# An antibody Fv against ribosomal protein uL18

The target was protein uL18 of the large ribosomal subunit, from the Patescibacteria group. Its site comprised a strand surface rich in aromatic residues, together with neighbouring loops and helices bearing several basic side chains.

Target sequence: MIKVYKSTQQRRQIAVRAKIRKNSTLPRLSVHRSLKFIYAQIIDDKSGNTLAYAFGKDPVEVGQKIAKLSLDAKIKQVVFDRGPYKYHGRIKKLADSARESGLTL

Starting Fv: VH: QVQLVQSGAEVKKPGSSVKVSCKASGGTFNIYFLHWVRQAPGQGLEWMGIIFFKEGVAYYNQRFKGRVTITADESTSTAYMELSSLRSEDTAVYYCAREGGFFSSSQAFGVWGQGTLVTVSS VL: DIVMTQTPLSLSVTPGQPASISCRSSQSVLDSDGDIQLHWYLQKPGQSPQLLIYEVSNRASGVPDRFSGSGSGTDFTLKISRVEAEDVGVYYCMQTNEDSATFGQGTKLEIK

Predicted starting complex, target first:
């Protein structure tokens, strides 16, 4: 039997997503970051479809874009999925910007 | 789990181009960030660039000075790396690599392709 | 460009003994989020690299706890508390800052 050790980051992500699934009939705001860029998308977990997405260097601008796209699609409230990231830096700036732009998360 | 499967080995002449493919399968439905890394025989690892699949935007290591083009086809979950004006020192194994692992978004490279040997000889 | 310097470049270790590999960056590897983007890989003979440690000290999935990472500022260390035969290969540190990813030169670990 092969034993697989889960990383701290994997454990954090699994816990966040399990909590989201338990409570959510709402679309999920999922975020990913790498060097230079941050990516956000609104996901309908029932269908697995991406309902909106935004991409860019500036997390504030990406937050504004994703909020506008979500509201234009008549989605006013989402569940924030920060994945394995801490709620700081670009992740926090994006979420704050989306809230300031009218999205409930 | 996500697997990255690369195209087969190639032998090229100096001055020509090579295009290596990297197909993601067997895992998550989304690949967000994919990197290319090369390794000359007996040498270390050299980062070549990153592609952002949904936007098709690539960002390159300046050392290649426009000889590298990285593209993606989201519909087939396949990335491509093309290296032009080949020289003998471009002989290397070329790897694609995905950030993180299962559900992870860390900037470390958690999943690697098997590598593609490109040999440049006259 | 950030230069990553590994020492030693080669290491010969008796099985069961500890090993330590140093990685020094020419400048900070802290990203704009305040995360230290310093990672370690092992490339076993004839294989692709595999992730060992990410963000200084976090073990990747499936990595035994005899591997540990530490460090701060520009100085980082990978330790193997008890080297085993399957640990043979080349170890690389890597940084991923806002602008680039850069590898160290590699440290070849052999069994004596």
């Amino acid at each position: 039997m092969i034993k697989v050790y889960k990383s701290t980051q994997q454990r954090r992500q699994i816990a966040v997503r399990a909590k989201i699934r338990k409570n959510s009939t709402l679309p999920r705001l999922s975020v990913h970051r790498s060097l230079k860029f941050i990516y956000a998308q609104i996901i309908d977990d029932k269908s697995g479809n991406t309902l909106a997405y935004a991409f860019g260097k500036d997390p504030v601008e990406v937050g504004q874009k994703i909020a506008k796209l979500s509201l234009d699609a008549k989605i006013k409230q989402v569940v924030f999925d920060r994945g394995p990231y801490k709620y700081h830096g670009r992740i926090k700036k994006l979420a704050d910007s989306a809230r300031e732009s009218g999205l409930t998360l | 789990q996500v697997q990255l499967v690369q195209s087969g080995a190639e032998v090229k002449k100096p001055g020509s181009s090579v295009k290596v493919s990297c197909k993601a399968s067997g895992g998550t439905f989304n690949i967000y960030f994919l990197h290319w890394v090369r390794q000359a025989p007996g040498q270390g690892l050299e980062w070549m660039g990153i592609i952002f699949f949904k936007e098709g935007v690539a960002y390159y290591n300046q050392r290649f000075k426009g000889r590298v083009t990285i593209t993606a086809d989201e519909s087939t979950s396949t990335a491509y790396m093309e290296l032009s004006s080949l020289r003998s020192e471009d002989t290397a194994v070329y790897y694609c690599a995905r950030e993180g692992g299962f559900f992870s978004s860390s900037q470390a490279f958690g999943v690697w392709g098997q590598g593609t040997l490109v040999t440049v000889s006259s | 460009d950030i230069v990553m310097t590994q020492t030693p470049l080669s290491l010969s270790v008796t099985p069961g003994q500890p090993a330590s590999i140093s990685c020094r960056s020419s400048q900070s590897v802290l990203d704009s989020d305040g995360d230290i983007q310093l990672h370690w890989y092992l490339q076993k003979p004839g294989q692709s690299p595999q992730l060992l440690i990410y963000e200084v000290s976090n073990r990747a999935s499936g990595v035994p706890d005899r591997f540990s990472g530490s460090g701060s500022g520009t100085d980082f260390t990978l330790k193997i508390s008890r080297v085993e035969a399957e640990d043979v290969g080349v170890y690389y540190c890597m940084q991923t800052n806002e602008d680039s990813a850069t590898f160290g030169q590699g440290t070849k670990l052999e069994i004596k």

None of these binders was made or assayed; all structures and binding outcomes were computed. Binder residues carry H: or L: for the heavy or light chain, target residues have no prefix, and numbering is sequential along each chain. Each round made one replacement in the reference, the best design up to that point.

## The CDR-H1 and CDR-H3 loops

In round 1, variant H:N30L gave about the same predicted affinity as the starting design and was not kept. Neither asparagine nor leucine at this CDR-H1 position engaged the target steadily, so the added hydrophobic surface apparently found no partner.

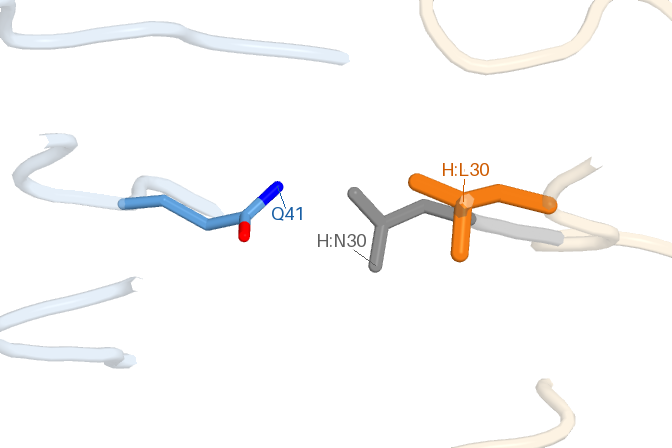
H:N30L with target Gln41, showing the old side chain in gray, the new one in orange and target residues in blue. Only one of the repeated predictions is pictured each time, with dashes for its possible hydrogen bonds; the discussion ignores those that don't recur across predictions.

For the H:I31F variant in round 2, predicted affinity improved greatly. The CDR-H1 isoleucine had made no lasting contact, whereas phenylalanine lay against Tyr39, Gln41 and Tyr53 and formed a backbone hydrogen bond to Tyr39. Its longer, flat side chain probably suited this aromatic surface, outweighing the loss of the H:Tyr32 contact with Tyr39 and of a backbone hydrogen bond between L:Glu98 and Lys36. This variant became the reference.

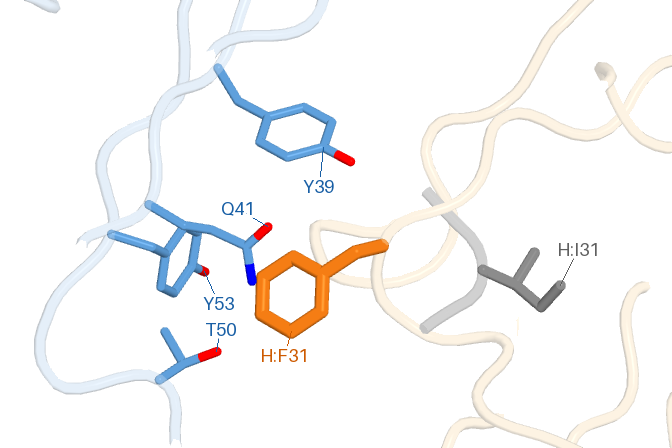
H:I31F with target Tyr39, Gln41, Thr50 and Tyr53.

The H:G101T form in round 3 was predicted to grip the target about as tightly as the reference. This CDR-H3 position had no stable contact before or after. The bond between L:Glu98 and Lys36 returned without evident benefit, and glycine was retained.

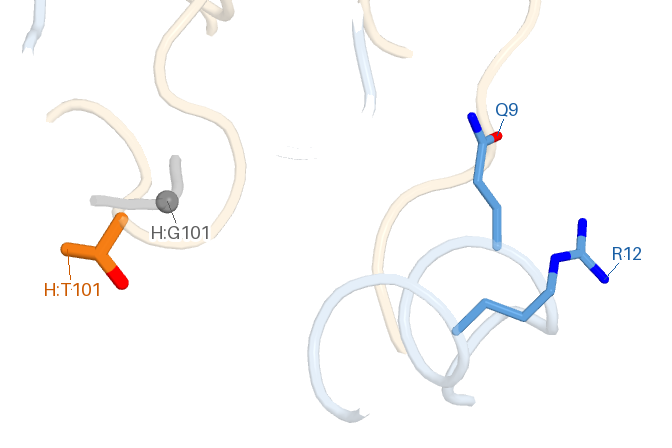
H:G101T with target Gln9 and Arg12.

After H:G110F in round 4, computed affinity remained level with the reference. Like the glycine it replaced in CDR-H3, the ring found no steady partner, and H:Phe103 lost its contact with Gln13. The replacement was dropped.

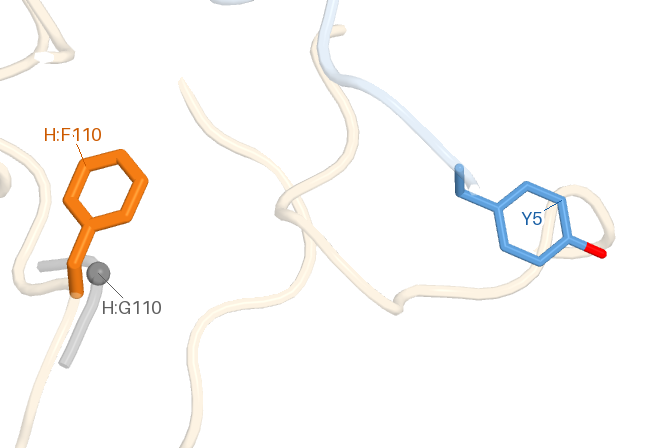
H:G110F with target Tyr5.

## The aromatic strand surface

In round 5, H:F52P was predicted to come out far behind the reference. H:Phe52 in CDR-H2 had rested against Tyr39 and Phe55. Proline touched both, reached Phe37 and made a backbone hydrogen bond to Tyr39, but H:Phe31 lost its own bond to Tyr39 and H:Val57 left Phe37. Removing the aromatic ring and constraining the backbone may have cost more than the new contacts returned.

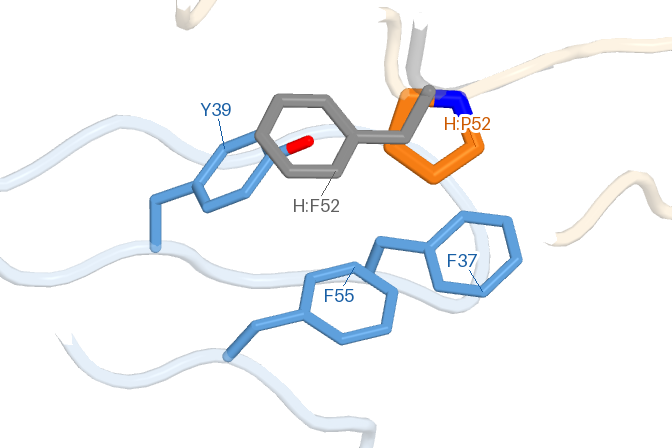
H:F52P with target Phe37, Tyr39 and Phe55.

Variant H:F52Y in round 6 gave a large loss in predicted affinity. Tyrosine preserved the contact with Phe55 but not that with Tyr39. Since it differs from phenylalanine only by a hydroxyl, the site probably could not accommodate that polar group without displacing the ring.

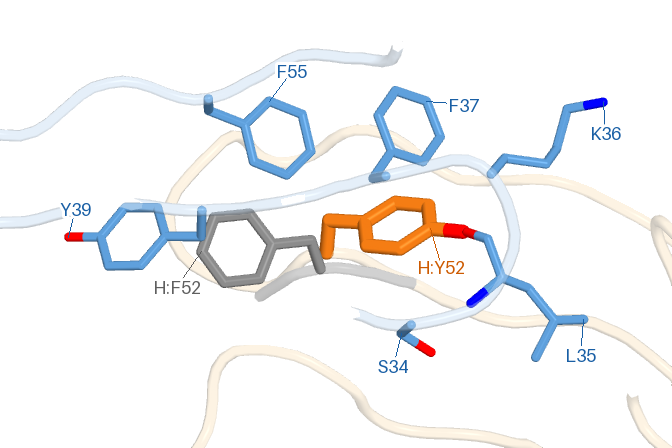
H:F52Y with target residues including Phe37, Tyr39 and Phe55.

For the H:K54V variant in round 7, modelled affinity declined. Both side chains at this CDR-H2 position contacted Tyr53, although the long, charged lysine may suit a tyrosine ring better than a short, branched valine. H:Phe103 also lost Gln13, but that had carried no apparent penalty in round 4.

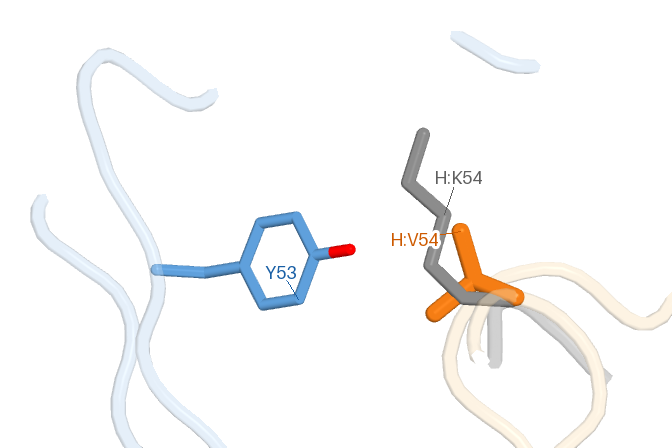
H:K54V with target Tyr53.

The H:F31T form in round 8 was predicted to hold the target far less tightly. Threonine kept neither the contacts with Tyr39, Gln41 and Tyr53 nor the backbone hydrogen bond. Both isoleucine and threonine had now failed to engage here, suggesting that the position needed the reach and breadth of a ring.

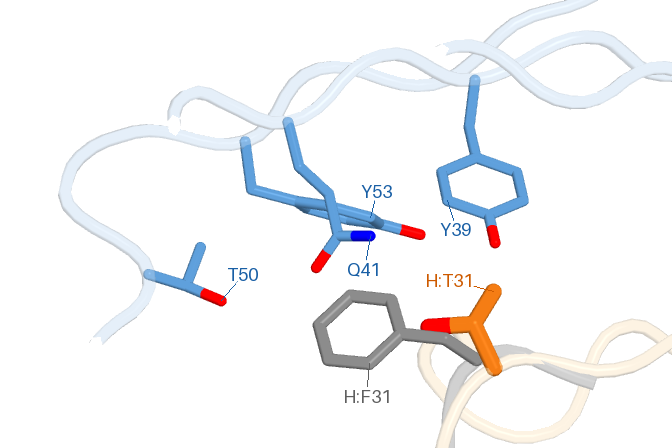
H:F31T with target Tyr39, Gln41, Thr50 and Tyr53.

After H:F52K in round 9, the binder showed a loss in computed affinity. Lysine still lay along Tyr39 and Phe55 and added a hydrogen bond to Tyr53, while contacts with Ser7, Ile14 and Leu35 appeared elsewhere. Its flexible hydrocarbon stem was probably only a partial substitute for the phenyl ring. The reference still carried H:I31F alone.

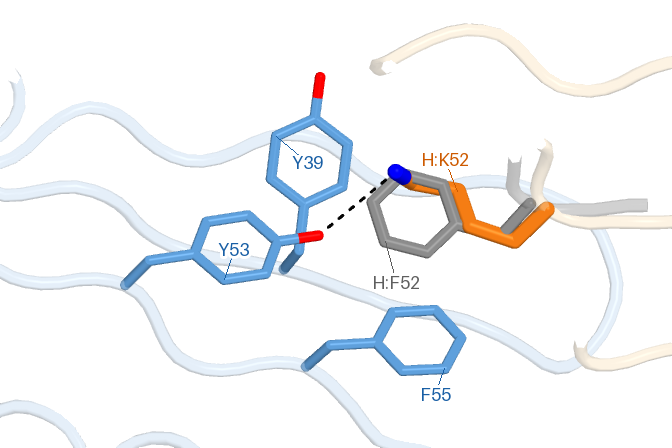
H:F52K with target Tyr39, Tyr53 and Phe55.

## The CDR-L2 and CDR-L1 loops

In round 10, L:S61A was expected to finish level with the reference if tested. The CDR-L2 serine only grazed Tyr5, Lys6 and Ser7, as did alanine, which also brushed Gln10. L:Arg59 gained a backbone hydrogen bond with Thr8 and L:Pro64 met Tyr5, but these additions brought no evident advantage, and serine stayed.

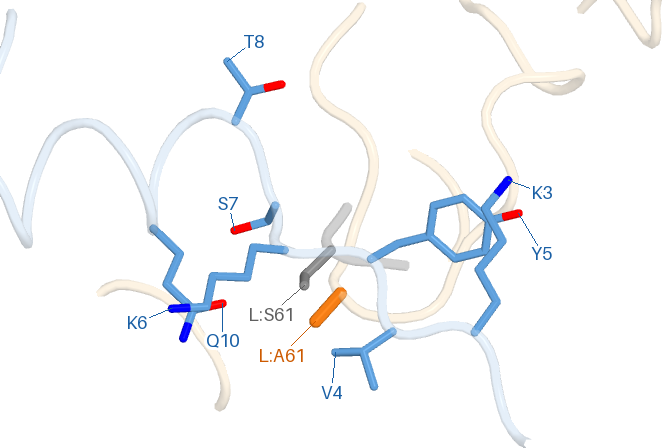
L:S61A with target residues including Tyr5, Lys6, Ser7 and Gln10.

Variant L:D35E in round 11 left predicted affinity essentially unchanged and was not adopted. The CDR-L1 aspartate had formed a salt bridge with Arg33, whereas the longer glutamate only skimmed Arg33, Tyr85 and Lys86. That bridge may have been dispensable because the charge was conserved and L:Asp31 and L:Asp33 also paired with Arg33.

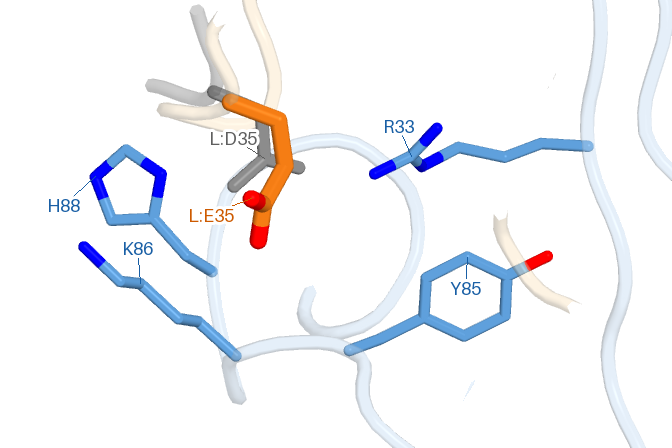
L:D35E with target Arg33, Tyr85, Lys86 and His88.

## The Arg33 to Tyr39 segment and surrounding binder loops

For the H:F33L variant in round 12, predicted affinity fell sharply. The CDR-H1 phenylalanine had spanned Ser34, Phe37 and Tyr39, but leucine reached only Ser34. Nearby, H:Trp47 lost Leu35, and H:Glu99 exchanged its hydrogen bond to Ser34 for one to the Leu35 backbone. A smaller aliphatic group evidently could not replace the ring-to-ring contacts.

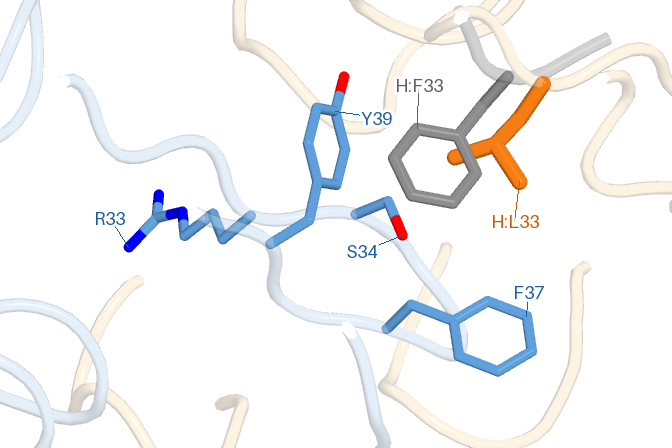
H:F33L with target Arg33, Ser34, Phe37 and Tyr39.

The H:Q107R form in round 13 was modelled to bind less tightly. Both residues at this CDR-H3 position touched Ser34, but arginine brought a positive charge close to Arg33 and Arg90. Repulsion was the likely cause, despite new contacts from H:Phe33 to Phe55 and from H:Phe103 to Ile14.

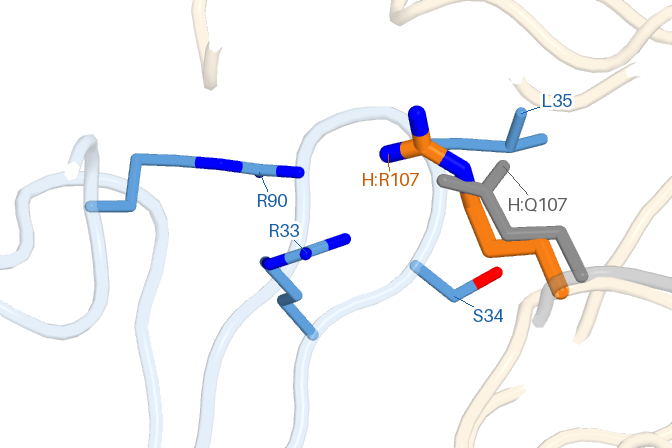
H:Q107R with target Arg33, Ser34, Leu35 and Arg90.

After H:G100F in round 14, computed affinity roughly matched the reference. Neither residue at this CDR-H3 position held a steady contact. Further along the loop, H:Phe102 and H:Ser104 gained hydrogen bonds to Gln13 and Gln9, respectively, while H:Phe103 lost Gln13. These shifts yielded no clear benefit, and glycine was kept.

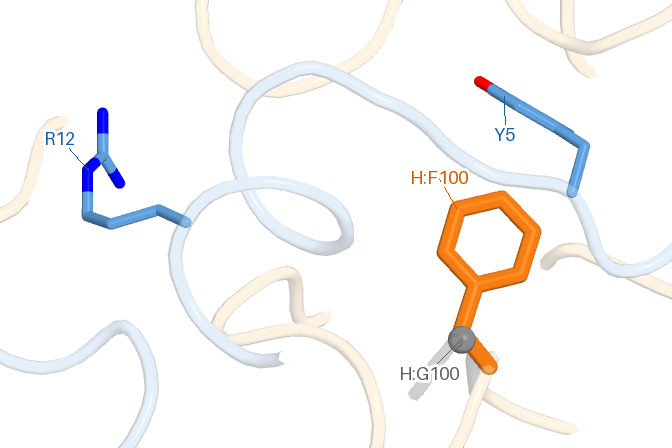
H:G100F with target Tyr5 and Arg12.

In round 15, H:F52N was predicted to fall far behind the reference. The complex could not be modelled reliably, so no new contacts were available to explain the result. A small polar amide would plausibly cover Tyr39 and Phe55 poorly, consistent with the earlier preference for phenylalanine.

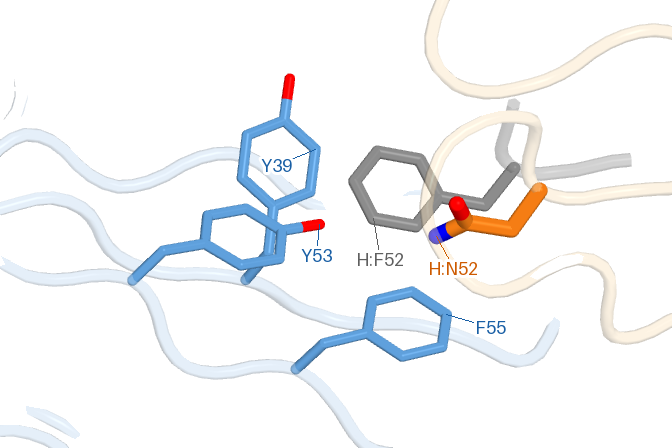
H:F52N with target Tyr39, Tyr53 and Phe55.

Variant L:T96L in round 16 gave a gain in predicted affinity and became the reference. The CDR-L3 threonine had scarcely reached Leu35, whereas leucine settled against it. The binding pose also shifted, bringing H:Phe31 onto Thr50, H:Phe33 onto Arg33 and H:Tyr59 onto Leu35. Better hydrophobic enclosure of Leu35 probably helped, although its effect could not be separated from that of the shift.

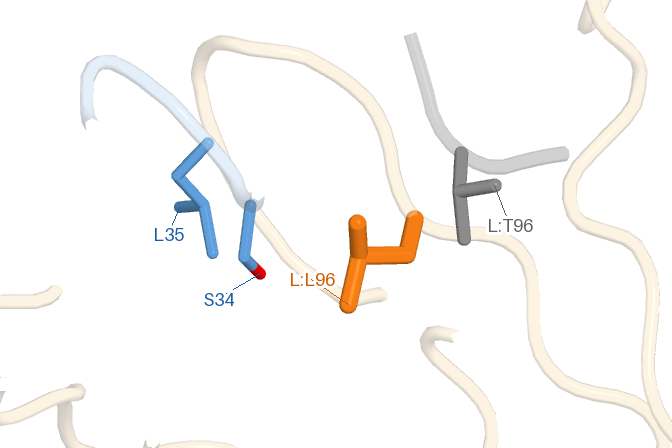
L:T96L with target Ser34 and Leu35.

## The interface as a whole

The best design carried H:I31F + L:T96L. It was predicted to bind far better than the starting Fv, and its interface was modelled with confidence.

Final Fv: VH: QVQLVQSGAEVKKPGSSVKVSCKASGGTFNFYFLHWVRQAPGQGLEWMGIIFFKEGVAYYNQRFKGRVTITADESTSTAYMELSSLRSEDTAVYYCAREGGFFSSSQAFGVWGQGTLVTVSS VL: DIVMTQTPLSLSVTPGQPASISCRSSQSVLDSDGDIQLHWYLQKPGQSPQLLIYEVSNRASGVPDRFSGSGSGTDFTLKISRVEAEDVGVYYCMQLNEDSATFGQGTKLEIK

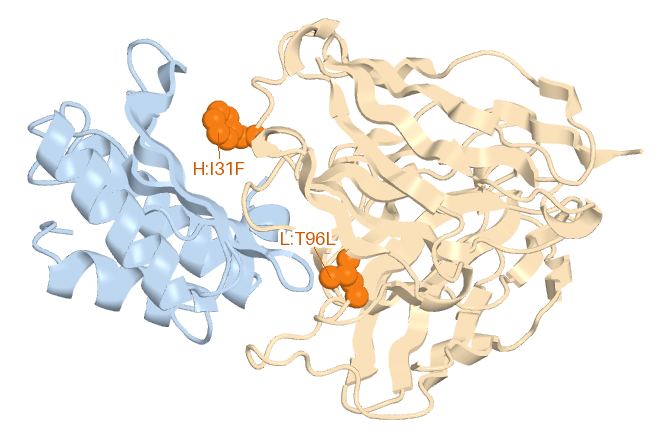
The final complex, with the target in pale blue, the binder in pale orange and the side chains of H:I31F + L:T96L as orange spheres.

The predictions favored phenylalanine at H:31, H:33 and H:52, together covering Phe37, Tyr39, Tyr53 and Phe55, with lysine preferred to valine at H:54. They also favored a hydrophobic enclosure for Leu35, formed by L:Leu96, H:Trp47, H:Ile50 and H:Tyr59. Light-chain aspartates L:Asp31, L:Asp33, L:Asp35 and L:Asp99 met the basic Arg33, Lys36 and Arg90, although only L:Asp35 was varied, and it tolerated glutamate.

The predictions disfavored smaller or more polar substitutes for those phenylalanines, even tyrosine at H:52, and a positive charge at H:107 beside the target's arginines. Added bulk at H:30, H:100, H:101 and H:110 offered no advantage; larger side chains improved predicted binding only where they reached the aromatic surface or Leu35.